# Reviewing an antibody interface on Cas2

A glutamate projects from a beta strand of the CRISPR-associated endoribonuclease Cas2, with hydrophobic side chains beside it and a charged helix nearby. The starting antibody Fv is modelled with its heavy chain on the sheet and its light chain on the helix.

Target: MWVWVLFDLPVGTKAERKRATRFRNDLLDLGFEMVQFSVYLRHAWSREKAESFAQQVGGCVPEAGHVQVLFFTDKQYAQSQVFRGRTRPAKPDEKPRQLALF

Starting design: VH: EVQLLESGGGLVQPGGSLRLSCAASGFTFSGHATSWVRQAPGKGLEWVSSISRFLGLTYYADSVKGRFTISRDNSKNTLYLQMNSLRAEDTAVYYCARFTIDDSKSYRKSIVWGQGTTVTVSS VL: QAVLTQPASLSASPGASASLTCTLRSGFEVGLFSMYWYQQKPGSPPQYLLRYRSDSTKQQGSGVPSRFSGSKDASANAGILLISGLQSEDEADYYCMIRHGNIWVFGGGTKLTVL

Backbone model:
Amino acid sequence: MWVWVLFDLPVGTKAERKRATRFRNDLLDLGFEMVQFSVYLRHAWSREKAESFAQQVGGCVPEAGHVQVLFFTDKQYAQSQVFRGRTRPAKPDEKPRQLALF
Amino acid sequence: EVQLLESGGGLVQPGGSLRLSCAASGFTFSGHATSWVRQAPGKGLEWVSSISRFLGLTYYADSVKGRFTISRDNSKNTLYLQMNSLRAEDTAVYYCARFTIDDSKSYRKSIVWGQGTTVTVSS
Amino acid sequence: QAVLTQPASLSASPGASASLTCTLRSGFEVGLFSMYWYQQKPGSPPQYLLRYRSDSTKQQGSGVPSRFSGSKDASANAGILLISGLQSEDEADYYCMIRHGNIWVFGGGTKLTVL
């Protein structure tokens, strides 16, 4: 079972940026991988574990913005298509842009 | 027992290439985040590259981007670092490391290091 | 400018305590990061000691004695590795690390001498 976390958090103020950074680091501590700045995922061995990860994510959500947690079966994920430029579709192992350090 | 063993180090001229290998035993690389970390003589630890746990996504330090390529061969249970366009500042001991955040009480080991392999880049 | 700064050396007596600091650069806030600690003895690879985010979110490495612990000093913007009851085998280099997204950042290391 794949668990995807998609979010849109306000980042206009210093306090908002701090809360967004805290949330991203909370996701890393929960064993999620960054796919891109607002998209994180991990695998869970069971639906019960996947739901437990979703509840833990819910406990970390900042007071403003919104967060979605999506569940996909291994079959659904395996049917995904990955494109990189003009190459043929590959397994879903797309390389996201690395975070730039200051 | 989880173990990592690096190999493929040696002496190479500037501009040359080497391929480092890291053989795993006691676990499979698939499903684990793994990294290369280097240490120049008398210096500290420097992260070089990682391959991610779930998607196999690859990440590089700015100092090696475009020159180094991390890869994983699941059939051989081996992690690789292809190093091209080597420079004197790439001289270091290269460590393979497994990094897994354990969110379960039954599997709490997160980081294991290999013994290292030495790369020397000089004329 | 380095993201993580550690003092180059620290000395302490057997049986005493040592506090090893790891200071984040301005623009980073220590309270937002899990800090990882490693020990390295001469001629050996590094070994994982512990991770510290908060008192409720921390992990001890396998076989690491409880006299090793983590904390943070928010006013100094620093993570702290506390080693109590110092023993001669604690003489080593100590590295801190954080994750910033998908990349790792190491401190420069501290050489602990036990006199």
């Amino acid at each position: 079972m794949w668990v995807w976390v998609l979010f849109d958090l306000p980042v206009g103020t210093k306090a908002e940026r701090k809360r967004a950074t805290r949330f991203r680091n909370d996701l890393l501590d929960l064993g999620f991988e960054m796919v891109q700045f607002s998209v994180y995922l991990r695998h869970a061995w069971s639906r019960e574990k996947a739901e437990s990860f979703a509840q833990q994510v819910g406990g970390c959500v900042p007071e403003a913005g919104h967060v979605q947690v999506l569940f996909f079966t291994d079959k659904q994920y395996a049917q995904s298509q990955v494109f990189r430029g003009r190459t043929r579709p590959a397994k879903p192992d797309e390389k996201p842009r690395q975070l730039a350090l200051f | 027992e989880v173990q990592l063993l690096e190999s493929g180090g040696g002496l190479v001229q500037p501009g040359g290439s080497l391929r480092l290998s890291c053989a795993a035993s006691g676990f499979t690389f698939s499903g684990h985040a793994t990294s290369w970390v280097r240490q120049a003589p008398g210096k500290g630890l420097e992260w070089v590259s990682s391959i991610s746990r779930f998607l196999g996504l690859t990440y590089y330090a700015d100092s090696v981007k475009g020159r180094f390529t991390i890869s994983r061969d699941n059939s051989k249970n081996t992690l690789y670092l292809q190093m091209n366009s080597l420079r004197a500042e790439d001289t270091a001991v290269y460590y393979c490391a497994r990094f897994t955040i354990d969110d379960s009480k039954s599997y709490r080991k997160s980081i294991v290091w290999g013994q290292g392999t030495t790369v020397t880049v000089s004329s | 400018q380095a993201v993580l700064t550690q003092p180059a050396s620290l000395s302490a007596s057997p049986g005493a305590s040592a506090s090893l600091t790891c200071t984040l650069r301005s623009g980073f806030e220590v309270g937002l990061f899990s800090m990882y600690w490693y020990q390295q003895k001469p001629g050996s690879p590094p070994q994982y000691l512990l991770r510290y985010r908060s008192d409720s979110t921390k992990q001890q490495g396998s076989g690491v004695p409880s006299r090793f612990s983590g904390s943070k000093d928010a006013s100094a913007n620093a993570g702290i590795l506390l080693i109590s009851g110092l023993q001669s085998e604690d003489e080593a280099d100590y590295y801190c690390m954080i994750r910033h997204g998908n990349i790792w950042v190491f401190g420069g290391g501290t050489k602990l001498t036990v006199l």

Antibody residues carry H: or L: for heavy or light and are numbered sequentially along each chain; unprefixed residues belong to Cas2. All structures and outcomes here are computed, and none has been checked by experiment.

## The sheet and the charged helix

The first candidate changes H:leucine 55 to glutamate and L:leucine 32 to asparagine. H:Leu55 lies against Val35, Leu41 and Tyr77, while L:Leu32 rests on Lys18, Thr21 and Arg22. The pair scores far below the start, and the model finds no reliable pose. Losing nonpolar contact in both places may be responsible.

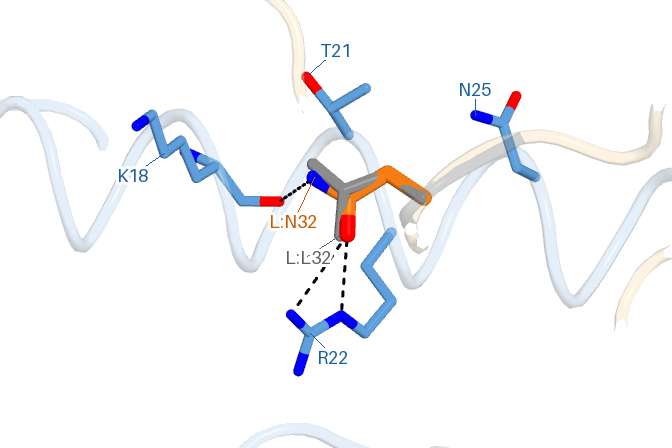
L:leucine 32 to asparagine, with the old side chain gray, the new one orange, and target Lys18, Thr21, Arg22 and Asn25 blue. The close-ups each come from a single predicted structure, whose polar contacts are dashed; the text follows the consensus of the predictions, so the two can differ.

Next come H:phenylalanine 54 to glutamine and H:threonine 58 to serine. The ring touches Trp2, Glu33, Leu41, Arg42 and His43; the threonine hydrogen-bonds to Lys95. This candidate scores level with the start, which remains the working design. In a shifted pose, H:Gln54 keeps Trp2 and Leu41, and H:Ser58 has no lasting partner. New packing elsewhere, on Val35 and Leu28, may offset the losses.

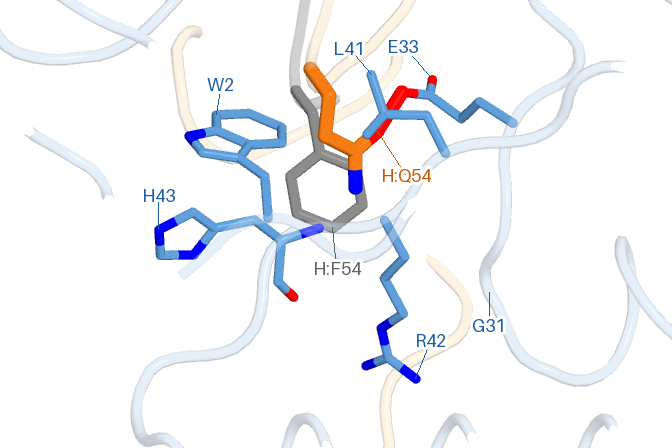
H:phenylalanine 54 to glutamine, with Trp2, Glu33, Leu41, Arg42 and His43.

Another candidate takes H:isoleucine 101 to phenylalanine and L:arginine 51 to asparagine. The isoleucine grazes Leu28, Asp29 and Gly31, and the arginine forms a salt bridge with Asp29. The prediction hardly moves, and neither edit is kept. The bridge disappears, but H:Phe101 settles on Asp29 and Gly31 and H:Lys109 pairs with Asp29, perhaps compensating.

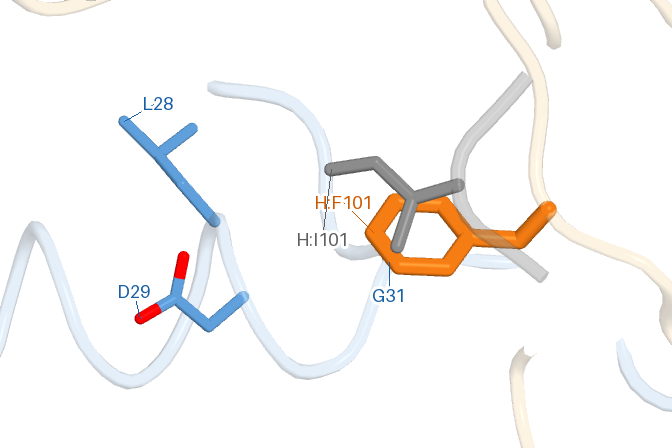
H:isoleucine 101 to phenylalanine, with Leu28, Asp29 and Gly31.

Changing H:phenylalanine 54 to arginine and L:leucine 32 to glutamine replaces both the ring on the sheet and the leucine on the helix. The result is less likely to bind, by the model. The antibody docks differently, with H:Arg54 bridging to Asp26 and L:Gln32 against Trp2 and Tyr77. The nonpolar originals may help set its orientation.

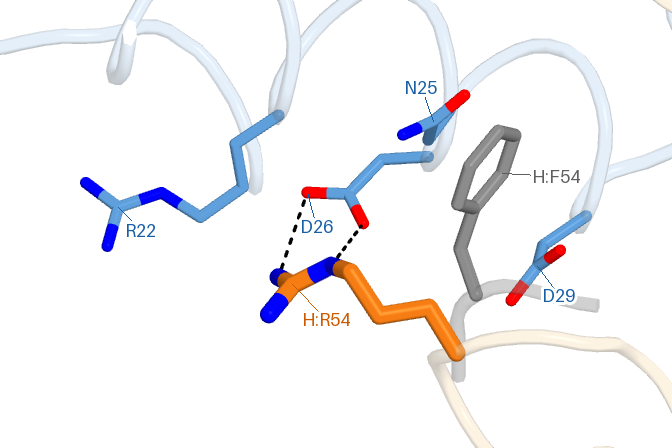
H:phenylalanine 54 to arginine, with Arg22, Asp26 and Asp29, the old binder overlaid on the new pose.

The next edits are H:leucine 55 to phenylalanine and L:arginine 99 to glutamine. The leucine contacts Val35, Leu41 and Tyr77, whereas the arginine only brushes Asn25 and Leu28. This candidate scores above the start and becomes the working design. The pose shifts: H:Phe55 meets Trp4, Val35, Tyr77 and Val82, L:Gln99 rests on Leu28, and H:Arg53 gains a salt bridge to Glu33. A larger ring plausibly suits this hydrophobic patch, though either edit could contribute.

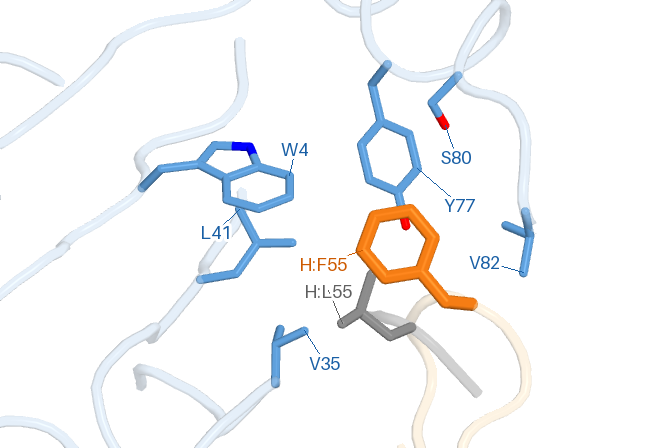
H:leucine 55 to phenylalanine, with Trp4, Val35, Tyr77 and Val82, the old binder overlaid on the new pose.

## Around Lys18, Glu33 and Met34

One candidate combines L:glutamate 29 to aspartate with L:glycine 101 to glutamine. The glutamate pairs with Lys18, and the glycine scarcely reaches Met34. It scores about the same as the working design and is set aside. With some movement of the pose, the shorter acid keeps the salt bridge and L:Gln101 lies against Met34. The added contact brings no evident net benefit.

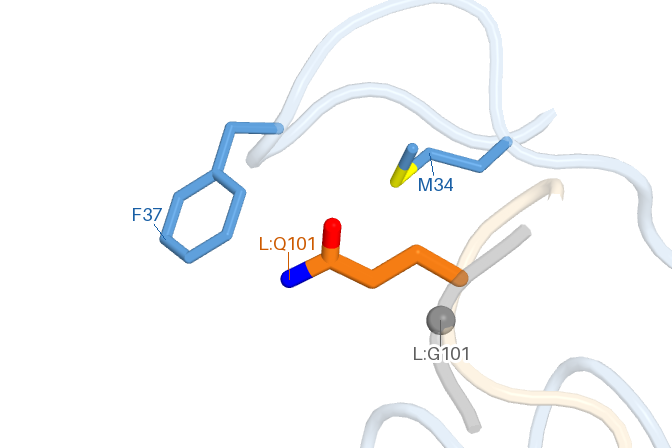
L:glycine 101 to glutamine, with Met34 and Phe37.

H:isoleucine 101 to glutamate comes with L:leucine 32 to glutamine. The isoleucine now sits on Gly31, and the leucine still spans Lys18, Thr21 and Arg22. By the model, binding becomes less likely. H:Glu101 only skims Gly31, while L:Gln32 hydrogen-bonds to the Lys18 backbone but leaves Arg22. The new bond probably does not repay the lost packing.

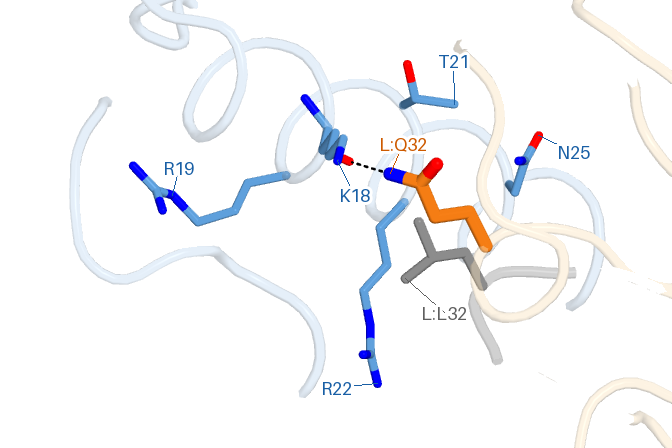
L:leucine 32 to glutamine, with Lys18, Thr21, Arg22 and Asn25.

The following candidate changes L:leucine 32 to asparagine, on that same stretch of helix, and L:asparagine 102 to arginine, against Met34. It scores below the working design. L:Arg102 still touches Met34; L:Asn32 bonds to the Lys18 backbone but retains packing only with Arg22. A small polar group seems to cover this surface poorly.

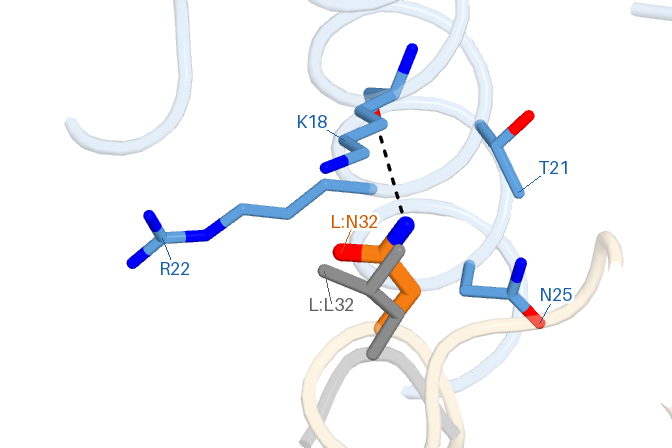
L:leucine 32 to asparagine, with Lys18, Thr21, Arg22 and Asn25.

Next are H:arginine 53 to serine and L:phenylalanine 33 to tyrosine. The arginine bridges to Glu33 and bonds to the Gly31 backbone; the phenylalanine leans on Asn25. The model rates this candidate more likely to bind, and both edits carry forward. H:Ser53 hydrogen-bonds to Glu33 through backbone and side chain, while L:Tyr33 stays on Asn25. A compact donor may fit Glu33 better than a long, flexible cation, although the serine is not tested alone.

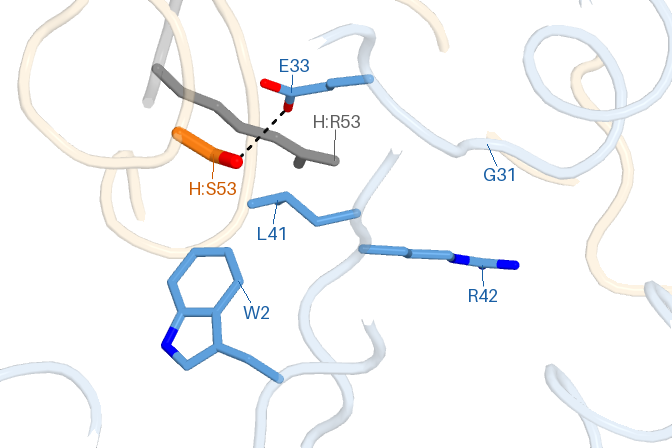
H:arginine 53 to serine, with Trp2, Gly31, Glu33 and Arg42.

## The tryptophan patch and the helices

A further candidate takes H:glycine 31 to leucine and H:aspartate 103 to glutamate. The originals make only glancing contact, with His43 and Lys49 respectively. It scores above the working design and replaces it. H:Leu31 nestles against Trp2, His43 and Trp45 as H:Phe54 leaves Trp2, and H:Glu103 remains peripheral. Covering those aromatic side chains is the likelier explanation, though the edits are not separated.

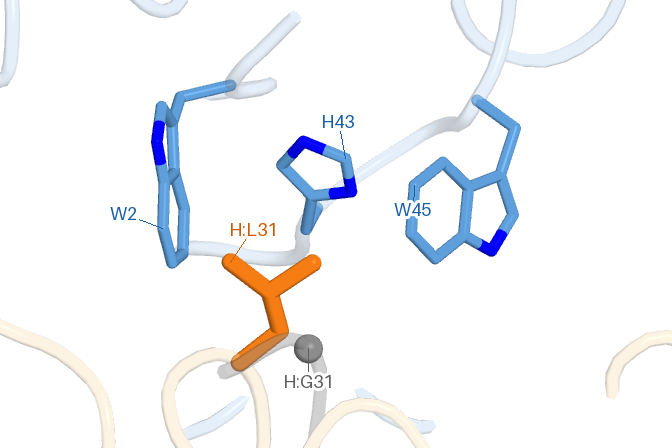
H:glycine 31 to leucine, with Trp2, His43 and Trp45.

H:serine 52 to threonine is paired with L:leucine 32 to aspartate. The serine is marginally in touch with Glu33, and the leucine covers Lys18, Thr21 and Arg22. This pair scores below the working design. H:Thr52 stays marginal, while L:Asp32 forms salt bridges with Lys18 and Arg22 but loses Thr21. Such surface charges are already well hydrated, so pairing them may return less than leucine's packing does.

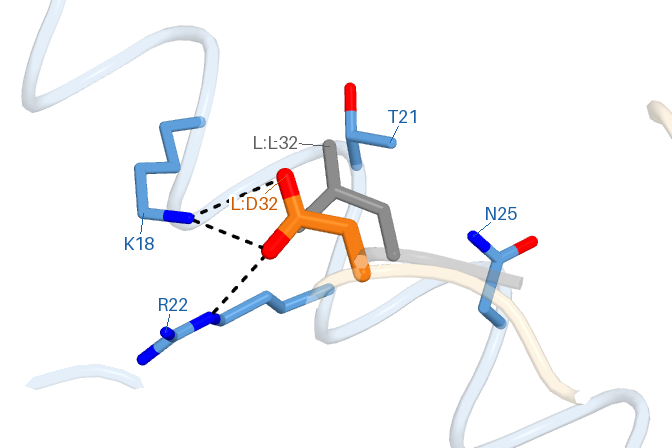
L:leucine 32 to aspartate, with Lys18, Thr21, Arg22 and Asn25.

In the third heavy-chain loop, H:isoleucine 101 to valine and H:serine 106 to proline alter residues touching Arg42 and Phe53, respectively. Predicted binding is essentially unchanged, and the working design stays. H:Val101 meets Gly31 and H:Pro106 meets Gln56, apparently an even exchange.

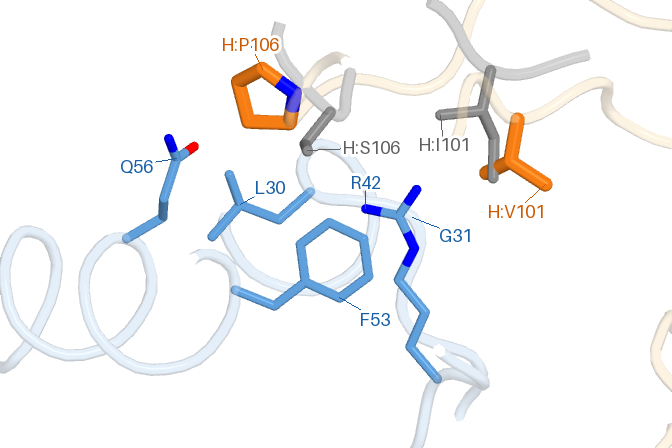
H:serine 106 to proline and H:isoleucine 101 to valine, with Gly31, Arg42, Phe53 and Gln56.

Another candidate joins L:leucine 32 to aspartate with L:glutamine 99 to isoleucine. The leucine lies across Lys18, Thr21 and Arg22, the glutamine on Leu28. It is less likely to bind, by the model. L:Ile99 keeps Leu28, and L:Asp32 bridges to both basic residues but packs only against Lys18. Reduced nonpolar coverage may again be the cost.

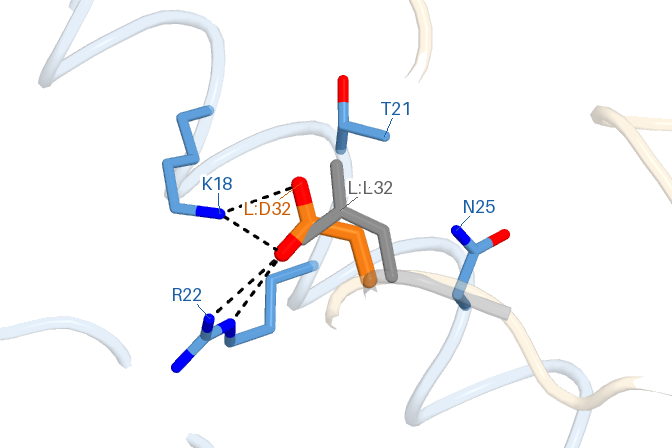
L:leucine 32 to aspartate, beside Lys18, Thr21, Arg22 and Asn25.

H:serine 106 to proline, at the Phe53 contact, is then combined with L:leucine 32 to aspartate on the charged helix. The combination scores below the working design. The proline moves to Gln56, the aspartate makes the same bridges, and H:Arg108 loses contacts with Leu28 and Asp29. Because the proline is tolerated alongside H:Val101, suspicion falls mainly on the aspartate.

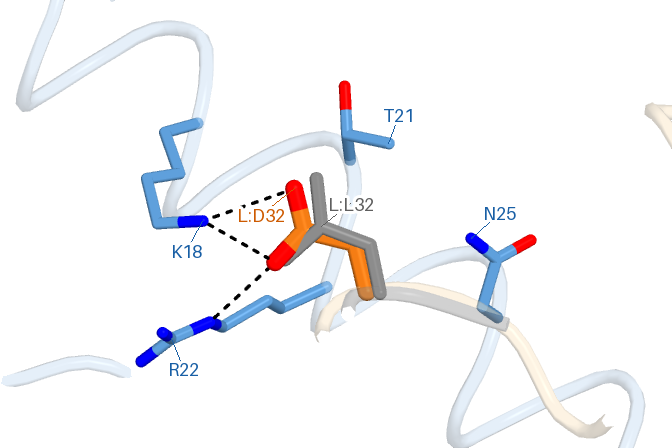
L:leucine 32 to aspartate, facing Lys18, Thr21, Arg22 and Asn25.

Changing H:tyrosine 107 to glycine and L:leucine 32 to aspartate takes a ring off Leu30 and the leucine off its helical patch. The model finds binding less likely. The pose shifts, H:Gly107 merely grazes Leu30 and its neighbours, and L:Asp32 again trades Thr21 for salt bridges. Lost packing at either position could account for this.

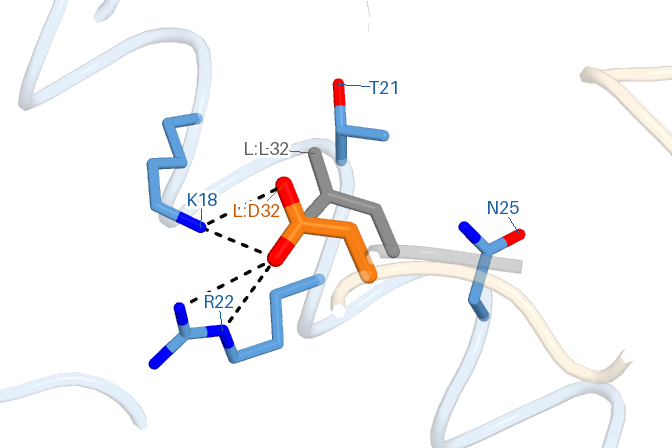
L:leucine 32 to aspartate, among Lys18, Thr21, Arg22 and Asn25.

H:glutamate 103 to tyrosine accompanies L:glutamate 29 to glutamine. The first acid hovers near Arg42 and Lys49; the second pairs with Lys18. This candidate scores below the working design. H:Tyr103 gains contact with Trp45 and a backbone hydrogen bond to Lys49, while L:Gln29 holds Lys18 by a hydrogen bond. Losing the salt bridge may outweigh those gains.

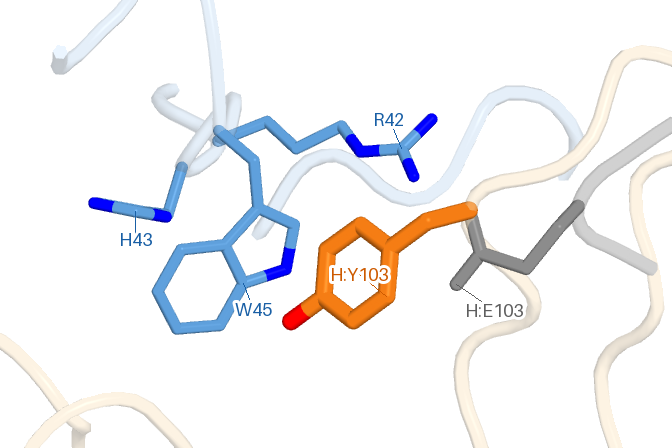
H:glutamate 103 to tyrosine, with Arg42, His43 and Trp45.

## The whole interface

The best design is the candidate that introduces H:Leu31 and H:Glu103, inheriting H:Ser53, H:Phe55, L:Tyr33 and L:Gln99. It scores far above the start and has a confidently predicted interface.

Final design: VH: EVQLLESGGGLVQPGGSLRLSCAASGFTFSLHATSWVRQAPGKGLEWVSSISSFFGLTYYADSVKGRFTISRDNSKNTLYLQMNSLRAEDTAVYYCARFTIDESKSYRKSIVWGQGTTVTVSS VL: QAVLTQPASLSASPGASASLTCTLRSGFEVGLYSMYWYQQKPGSPPQYLLRYRSDSTKQQGSGVPSRFSGSKDASANAGILLISGLQSEDEADYYCMIQHGNIWVFGGGTKLTVL

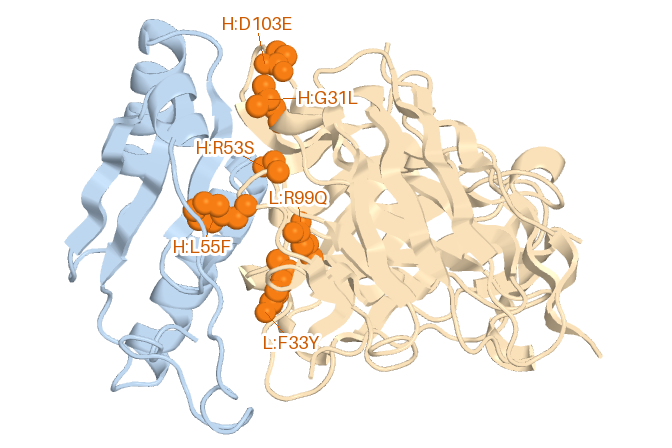
The final complex, with Cas2 pale blue, the antibody pale orange and side chains that differ from the start as orange spheres.

On and around the sheet, the predictions favor hydrophobic side chains flanking a small hydrogen-bond donor. H:Leu31 covers Trp2, His43 and Trp45; H:Phe54 ends up on Trp4, Val35, Leu41 and Tyr77; H:Phe55 reaches Val82; and H:Ser53 engages Glu33.

On the charged helix, they favor leucine at L:32, an acid at L:29 for Lys18, and an aromatic ring at L:33 against Asn25. L:Gln99 rests on Leu28, while the unedited L:Ser34, L:Arg53 and H:Arg108 hold the region around Asp29. Positions H:101 and H:106 appear to tolerate some nonpolar substitutions.

The predictions argue against charges at H:54 or H:55 and, most consistently, against polar replacements for L:Leu32. Although each comes with a second edit, every such candidate scores lower, even where it gains hydrogen bonds or salt bridges.